# Shaping a minibinder for a RimI-like acetylase

The surface this binder covers is made of helices, strands and loops, and it mixes charged side chains with aliphatic and aromatic ones. It belongs to a ribosomal protein S18 acetylase RimI-like enzyme from Hyphomicrobiales, and the sequence used may be one domain of that protein. Every structure and outcome here is computed by a prediction model, with no measurement of binding behind it.

Target sequence: MIDVRMATPDEDEVLVRHYLKIWDSYGTPPEHYRPDAAARILSFIRSGREERCLTSFLAIVDGEIAGSASCQLHQSPFPEVIREEQRLHGYIWSVYVADAFRRRGIASALTNKAADYLKSIGCTTAVIHASDAGEPVYRAARFELAKEMRLQFPAE

Starting minibinder, 66 residues: SELERLIRRFRRYERRFRRLGRGRLSKRSDGSLSYDYDPAGFESEEEAFAFLALVRKIRRLERAQR

The two are predicted to dock like this:
């Protein structure tokens, strides 16, 4: 039985740990992290609740925290010129499931709850940047691929 | 006005959370909203979501008046 609930502010440290674990899972060398990475994540979460309707969810399985996800109003780097009734994007990020709980539908449950929340606050669209591992989950949740193009500059 | 009506609804939540000791909800003197809440102060998840929708609408209307 998967129970997905809103995280409390007392649980922000869990969210910090989960986000760092996502970066660890990408093979991030320890020296690439900022010295104050944890504090930056915490500050982002706290300000997000006040400024972007940020809300986080925990998945509880057998009394244990099995995963989390966060979501918020999406901030564009360009002027927003379309009425919110027609275009209001929400963003889901930091979808994390602990290894011991993988392949039990937890990522899907977290994603669906986050999408329900974004819809409830008026979003017309939920946006997520999917990892390769996450893409099948989000396709099953009826997300469609959109295009982001990247140019990697060589190190010199 | 619609904004005044919504702010009155926010103030009811502010009073409830203060009474229950479930965190702080406040509207700052510059007109912005500040909240640090414990979701257990809501009667249901549906109410919590409705509260956050209320907050978004208040902020939207305040930005439109600037």
């Amino acid at each position: 039985m998967i129970d997905v609930r809103m995280a409390t502010p007392d649980e922000d440290e869990v969210l910090v740990r989960h986000y760092l674990k996502i970066w660890d899972s990408y093979g991030t060398p320890p020296e690439h992290y900022r010295p104050d990475a944890a504090a930056r994540i915490l500050s982002f979460i706290r300000s997000g609740r006040e400024e972007r309707c940020l809300t986080s969810f925990l998945a509880i399985v057998d009394g244990e925290i099995a995963g989390s996800a966060s979501c918020q109003l999406h901030q564009s780097p360009f002027p927003e010129v379309i009425r919110e009734e027609q275009r209001l994007h929400g963003y889901i990020w930091s979808v994390y499931v602990a290894d011991a709980f993988r392949r039990r539908g937890i990522a899907s449950a977290l994603t669906n709850k986050a999408a329900d929340y974004l819809k409830s606050i008026g979003c017309t669209t939920a946006v997520i940047h999917a990892s390769d591992a996450g893409e099948p989950v989000y396709r099953a949740a009826r997300f469609e691929l959109a295009k982001e193009m990247r140019l990697q500059f060589p190190a010199e | 006005s619609e904004l005044e009506r919504l702010i009155r609804r926010f103030r009811r939540y502010e009073r409830r959370f203060r009474r229950l000791g479930r965190g702080r909800l406040s509207k700052r003197s510059d007109g912005s909203l500040s909240y640090d809440y414990d979701p257990a102060g809501f009667e249901s998840e549906e109410e919590a979501f409705a509260f956050l929708a209320l907050v978004r609408k208040i902020r939207r209307l305040e930005r439109a008046q600037r």

Each trial makes one or more changes to the best design so far, called the reference, and is compared with it. The first reference is the starting design, which the prediction cannot place on the target with confidence.

## The binder's second helix and its strands

What does L52->N do in the binder's second helix? The variant is expected to bind about as well as the reference, so the change is not kept. A hydrophobic side chain gives way to a polar amide of similar size, but neither design has a reliable position on the target, so there are no contacts to compare.

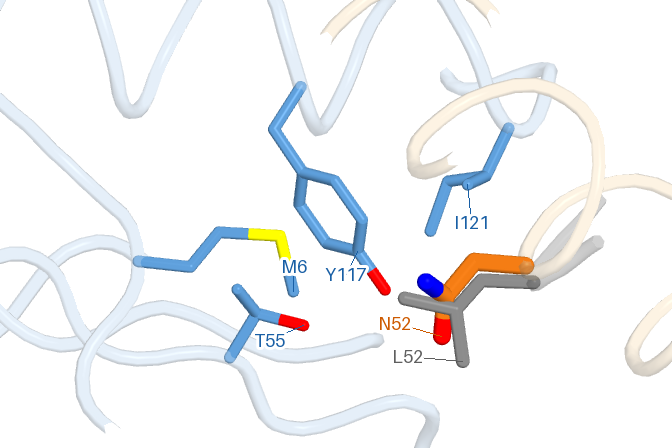
L52->N near target M6, T55, Y117 and I121, with the old side chain in gray, the new one in orange and target residues in blue. Only one of the repeated predictions is pictured each time, with dashes for its possible hydrogen bonds; the text follows the consensus of the predictions, so the two can differ.

Does L25->I, in the first strand, make a difference? Predicted binding is essentially unchanged, and leucine stays. Isoleucine branches closer to the backbone, a shape that generally suits strands, but here it makes no lasting contact with the target.

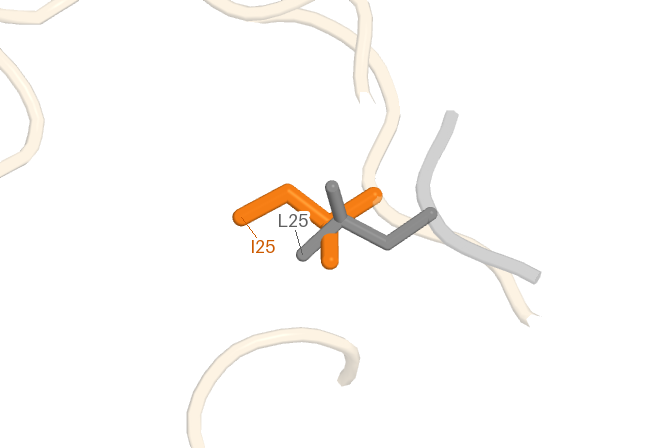
L25->I, with no target residue near enough to draw.

What follows from E45->Q in the second helix? This design is expected to be a weaker binder and is set aside. Glutamine keeps the shape of glutamate while removing its negative charge. With the placement uncertain before and after, no particular interaction can be blamed.

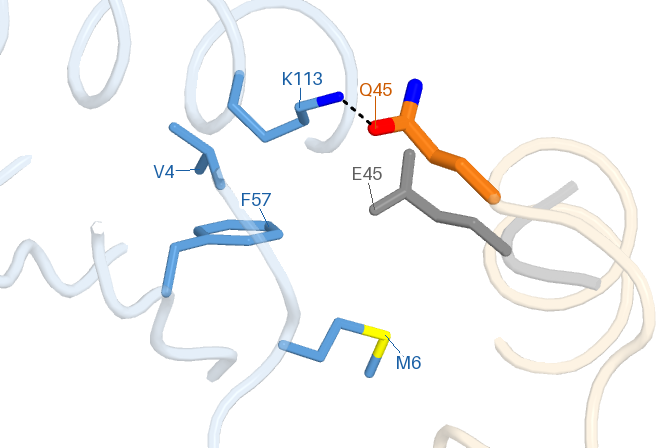
E45->Q with target V4, M6, F57 and K113.

How does A53->V fare, farther along that helix? A weaker binder is expected, so alanine remains. Valine is bulkier and less at home in a helix, and either property might matter, though neither design docks clearly enough to tell.

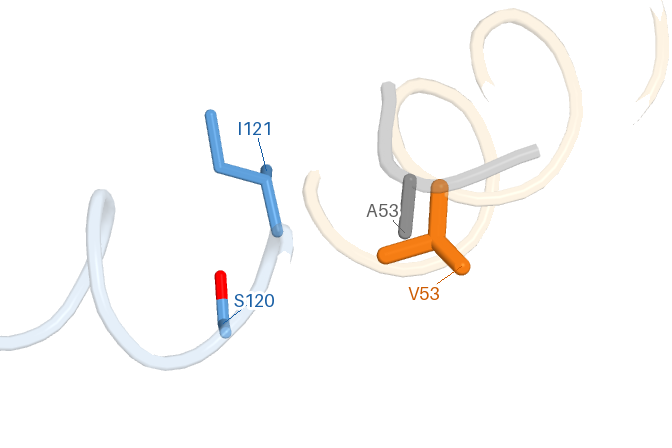
A53->V beside target S120 and I121.

What about F49->Y, also in the second helix? The result is expected to be a weaker binder, and the reference stands. Tyrosine adds a hydroxyl to the ring, which can be costly to bury without a hydrogen-bond partner. That is only a possibility, since both binding modes are unresolved.

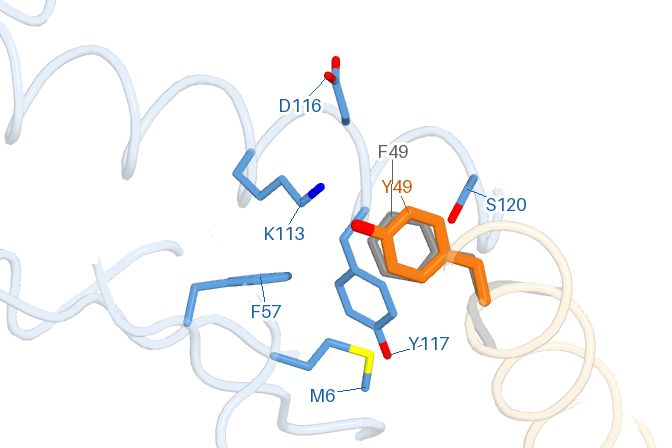
F49->Y among target M6, F57, K113, D116, Y117 and S120.

What happens when R28->S in the first strand, L33->F in the second strand and A48->V in the second helix come together? The combination is expected to be a weaker binder, and none of it is kept. It removes a positive charge and enlarges two hydrophobic side chains. There is no dependable complex to inspect, and the effects cannot be separated.

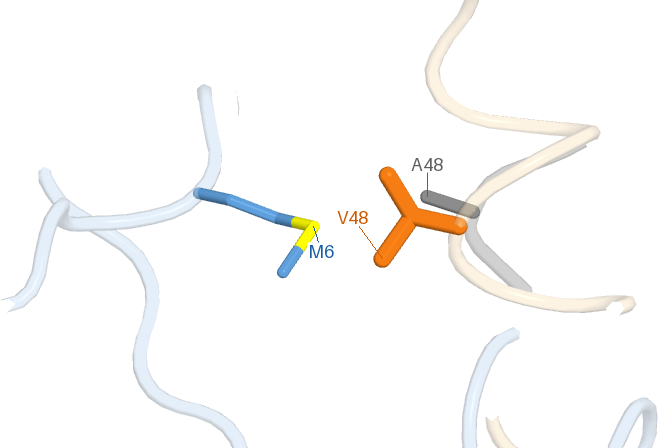
A48->V next to target M6.

How does the second helix respond to F49->M? The methionine version is expected to be a weaker binder, so phenylalanine stays. A flexible chain replaces a flat, rigid ring. The placement is still uncertain, but the outcome suggests that hydrophobic character alone is not enough at this position.

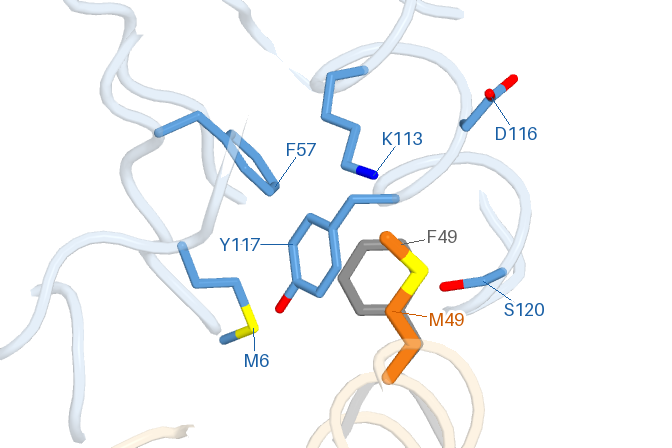
F49->M among target M6, F57, K113, D116, Y117 and S120.

What comes of combining A48->K, R56->K and R59->V along the second helix? Together they are expected to give a weaker binder, and all are dropped. A small side chain becomes long and charged, one arginine becomes lysine, and another becomes short and neutral. Without trustworthy contacts, the loss cannot be traced to any one of them.

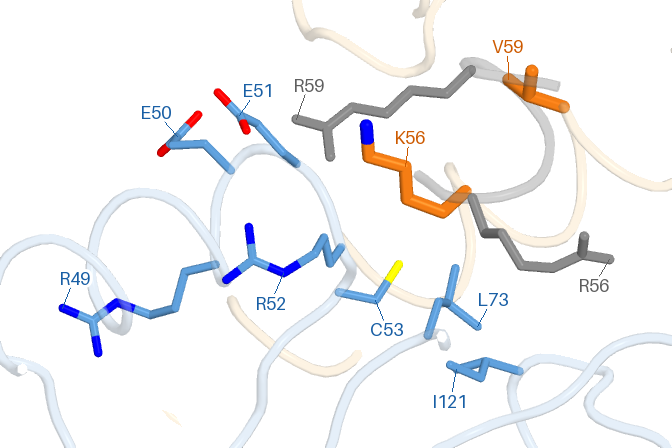
R56->K and R59->V with target R49, E50, E51, R52, C53, L73 and I121.

What comes of combining S32->T in the second strand, A40->R in the following loop and L52->N in the second helix? This design is expected to be a stronger binder and becomes the reference, carrying all three changes forward.

The binder now takes a defined position on the target. Its T32, a methyl group larger than serine, rests against target E50, and its N52 lies against the ring of target Y117. Binder R40 has no consistent partner at this stage. L52->N made no clear difference alone, so the gain seems to need at least one of the other changes, with or without help from the asparagine.

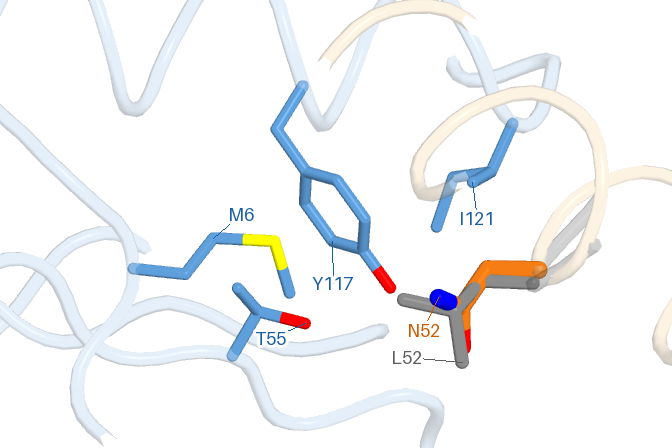
L52->N with target M6, T55, Y117 and I121.

## The second strand and the end of the helix

What is the effect of Y35->V in the second strand? The variant is expected to be a stronger binder, and it takes over as the reference. The tyrosine lies against target P9, R46, R49 and E50 and forms hydrogen bonds to target D12 and R49, whereas valine only grazes target R49 and E50.

Elsewhere, however, binder Y37 gains contact with target M6, and binder D38 with target P9. One reading is that the large ring holds the neighboring segment away, while a compact, strand-friendly valine lets it settle. A residue rich in contacts can still be worth replacing.

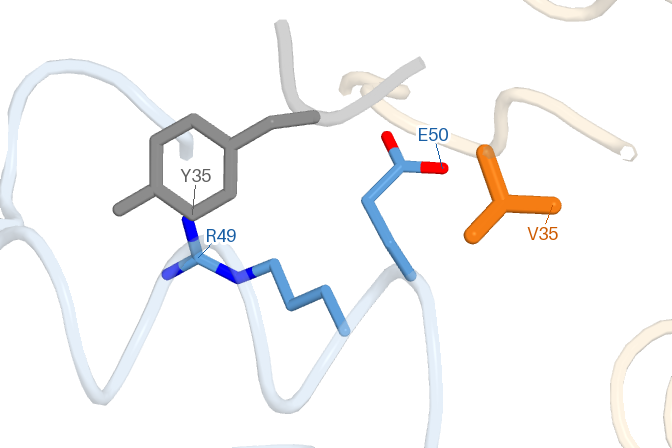
Y35->V near target R49 and E50, with the old binder laid onto the new pose.

Does Q65->A matter, at the far end of the second helix? The design is expected to be neither a stronger nor a weaker binder, so glutamine is retained. Alanine generally favors helices, but neither side chain keeps in touch with the target, which probably explains the indifference.

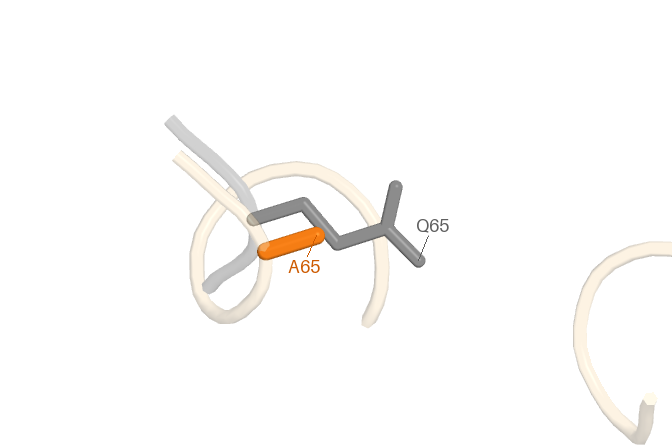
Q65->A, with no target residue close enough to show.

Back in the second strand, what does D36->Q bring? A stronger binder is expected, and the change joins the reference. The aspartate only brushes target E50, while glutamine both lies against that residue and hydrogen-bonds to it.

The likely benefit is that a negative charge near an acidic target residue gives way to a longer, neutral side chain that can donate a hydrogen bond. Binder F49 loses its contact with target D116, apparently an affordable loss.

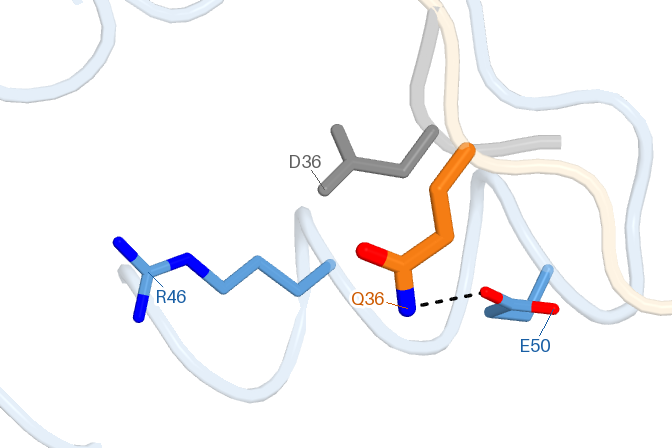
D36->Q with target R46 and E50.

## The face of the helix and its surroundings

How does R56->V play out in the second helix? It is expected to make a stronger binder and is carried into the new reference. The arginine reaches across target L73 and L88, forms a salt bridge with target E84 and hydrogen-bonds to the backbone of target I121. Valine gives up those interactions and simply sits against target I121.

A compact hydrophobic contact may be worth more here than polar bonds that require a long side chain to shed water and hold still. Target E84 also has other partners in the resulting design, binder R60 and R63, which may soften the loss.

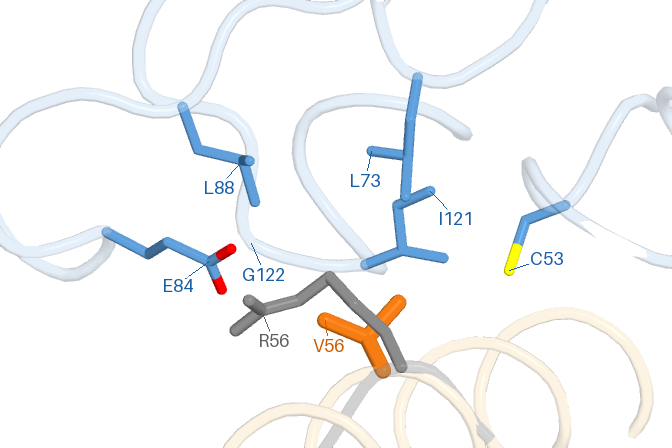
R56->V with target C53, L73, E84, L88, I121 and G122.

What does R24->S do in the first strand? Expected binding stays about level, and the reference is unchanged. Neither the long, charged arginine nor the small serine engages the target steadily, so the position appears to contribute little to the interface.

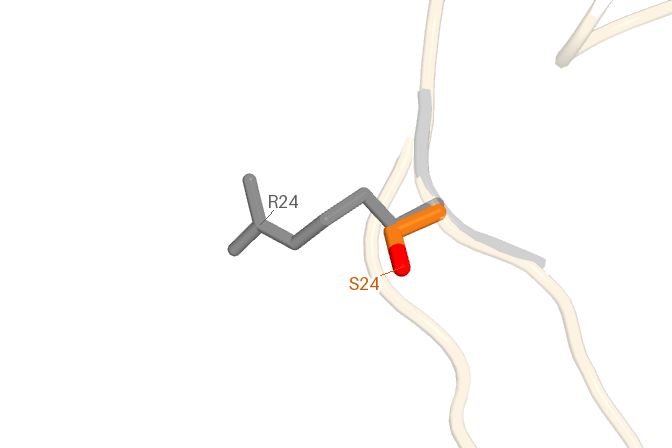
R24->S, with no target residue within drawing range.

What happens with F49->L in the second helix? This variant is expected to be a much weaker binder and is discarded. Phenylalanine nestles against target F57, Y117 and S120, while leucine keeps the last two but no longer reaches F57.

The loss spreads along the helix: binder E45 stops pressing against target K113, and binder A53 and V56 come away from target I121. The ring therefore seems to seat this whole face. Tyrosine and methionine also fall short in the starting design, which suggests a need for a side chain that is both aromatic and free of a polar tip.

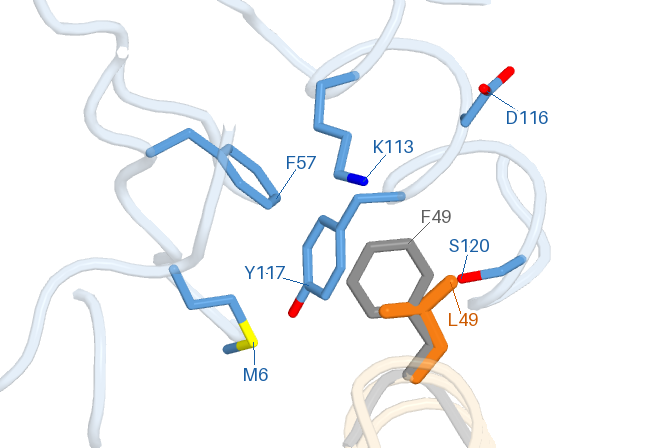
F49->L among target M6, F57, K113, D116, Y117 and S120.

What is the joint effect of D38->S in the loop with A48->G and R60->K in the second helix? A much weaker binder is expected, so the reference keeps its residues. Binder D38 rests on target P9, whereas serine only skims target T8 and P9. Binder A48 touches target M6, a contact glycine does not maintain. Binder R60 forms salt bridges with target E84 and E85, but lysine holds only E85.

Binder P39 gains contact with target A7 and binder F49 with target D116, yet binder A53 and V56 both lose target I121. Glycine may loosen the helix, and lysine may span neighboring acids less well than arginine's broad charged group, but the trial does not isolate a cause.

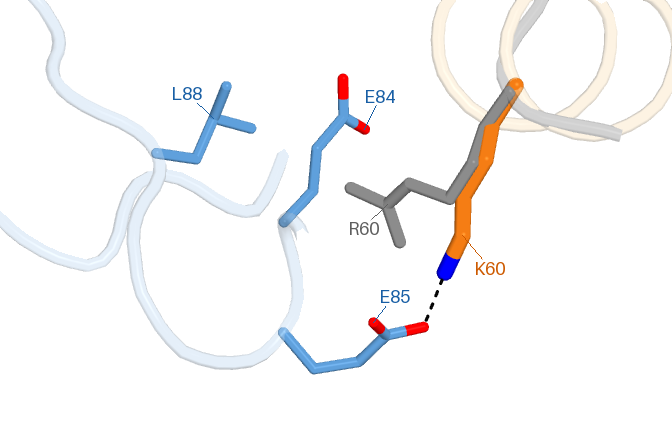
R60->K with target E84, E85 and L88.

## The interface as a whole

The best design is the reference that emerges from the R56->V trial. It carries S32->T, Y35->V, D36->Q, A40->R, L52->N and R56->V, has a confidently predicted interface, and is expected to be a much stronger binder than the starting design.

Final sequence: SELERLIRRFRRYERRFRRLGRGRLSKRSDGTLSVQYDPRGFESEEEAFAFNALVVKIRRLERAQR

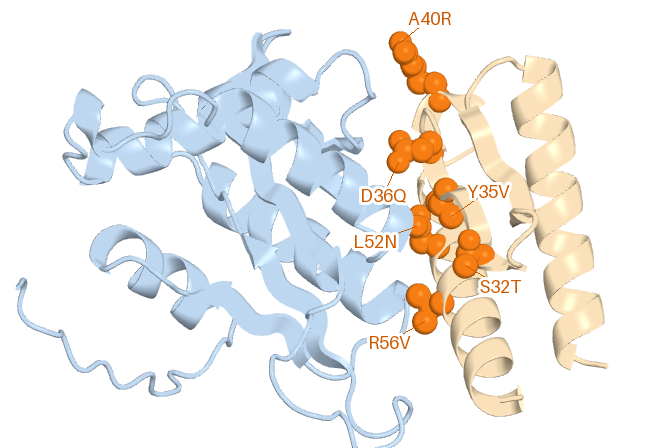
The whole final complex, with the target in pale blue, the binder in pale orange and the side chains that differ from the start as orange spheres.

The predictions favor a closely fitted, largely hydrophobic helix face. At its center is binder F49, a plain aromatic ring against target F57, Y117 and S120. Compact side chains surround it, with binder A48 on target M6 and binder A53 and V56 on target I121. Binder N52 supplies an amide that hydrogen-bonds to target Y117.

Around target E50, the predictions favor hydrogen-bond partners and positive charge. Binder Q36 bonds to it and to the backbone of target R46, the small binder V35 bonds to it through its own backbone, and binder R28 adds a salt bridge. Binder R59 reaches the backbone of the same glutamate.

In the loop, binder D38 and P39 cover target M6, T8 and P9. Complementary charges complete the modelled interface: binder R40 with target D10, binder E45 with target K113, binder R60 with target E84 and E85, and binder R63 with target E84. Most of these positions are never changed alone, so their individual worth is uncertain.

The predictions argue against replacing binder F49 with tyrosine, methionine or leucine, and prefer valine to a bulky tyrosine at binder position 35 or a long arginine at 56. They also disfavor a short acid at binder position 36 and, on the evidence of the poorly placed starting design, glutamine at 45 or valine at 53. Above all, they favor keeping the helix seated on target F57 and I121, since both of the large predicted losses involve it slipping from I121.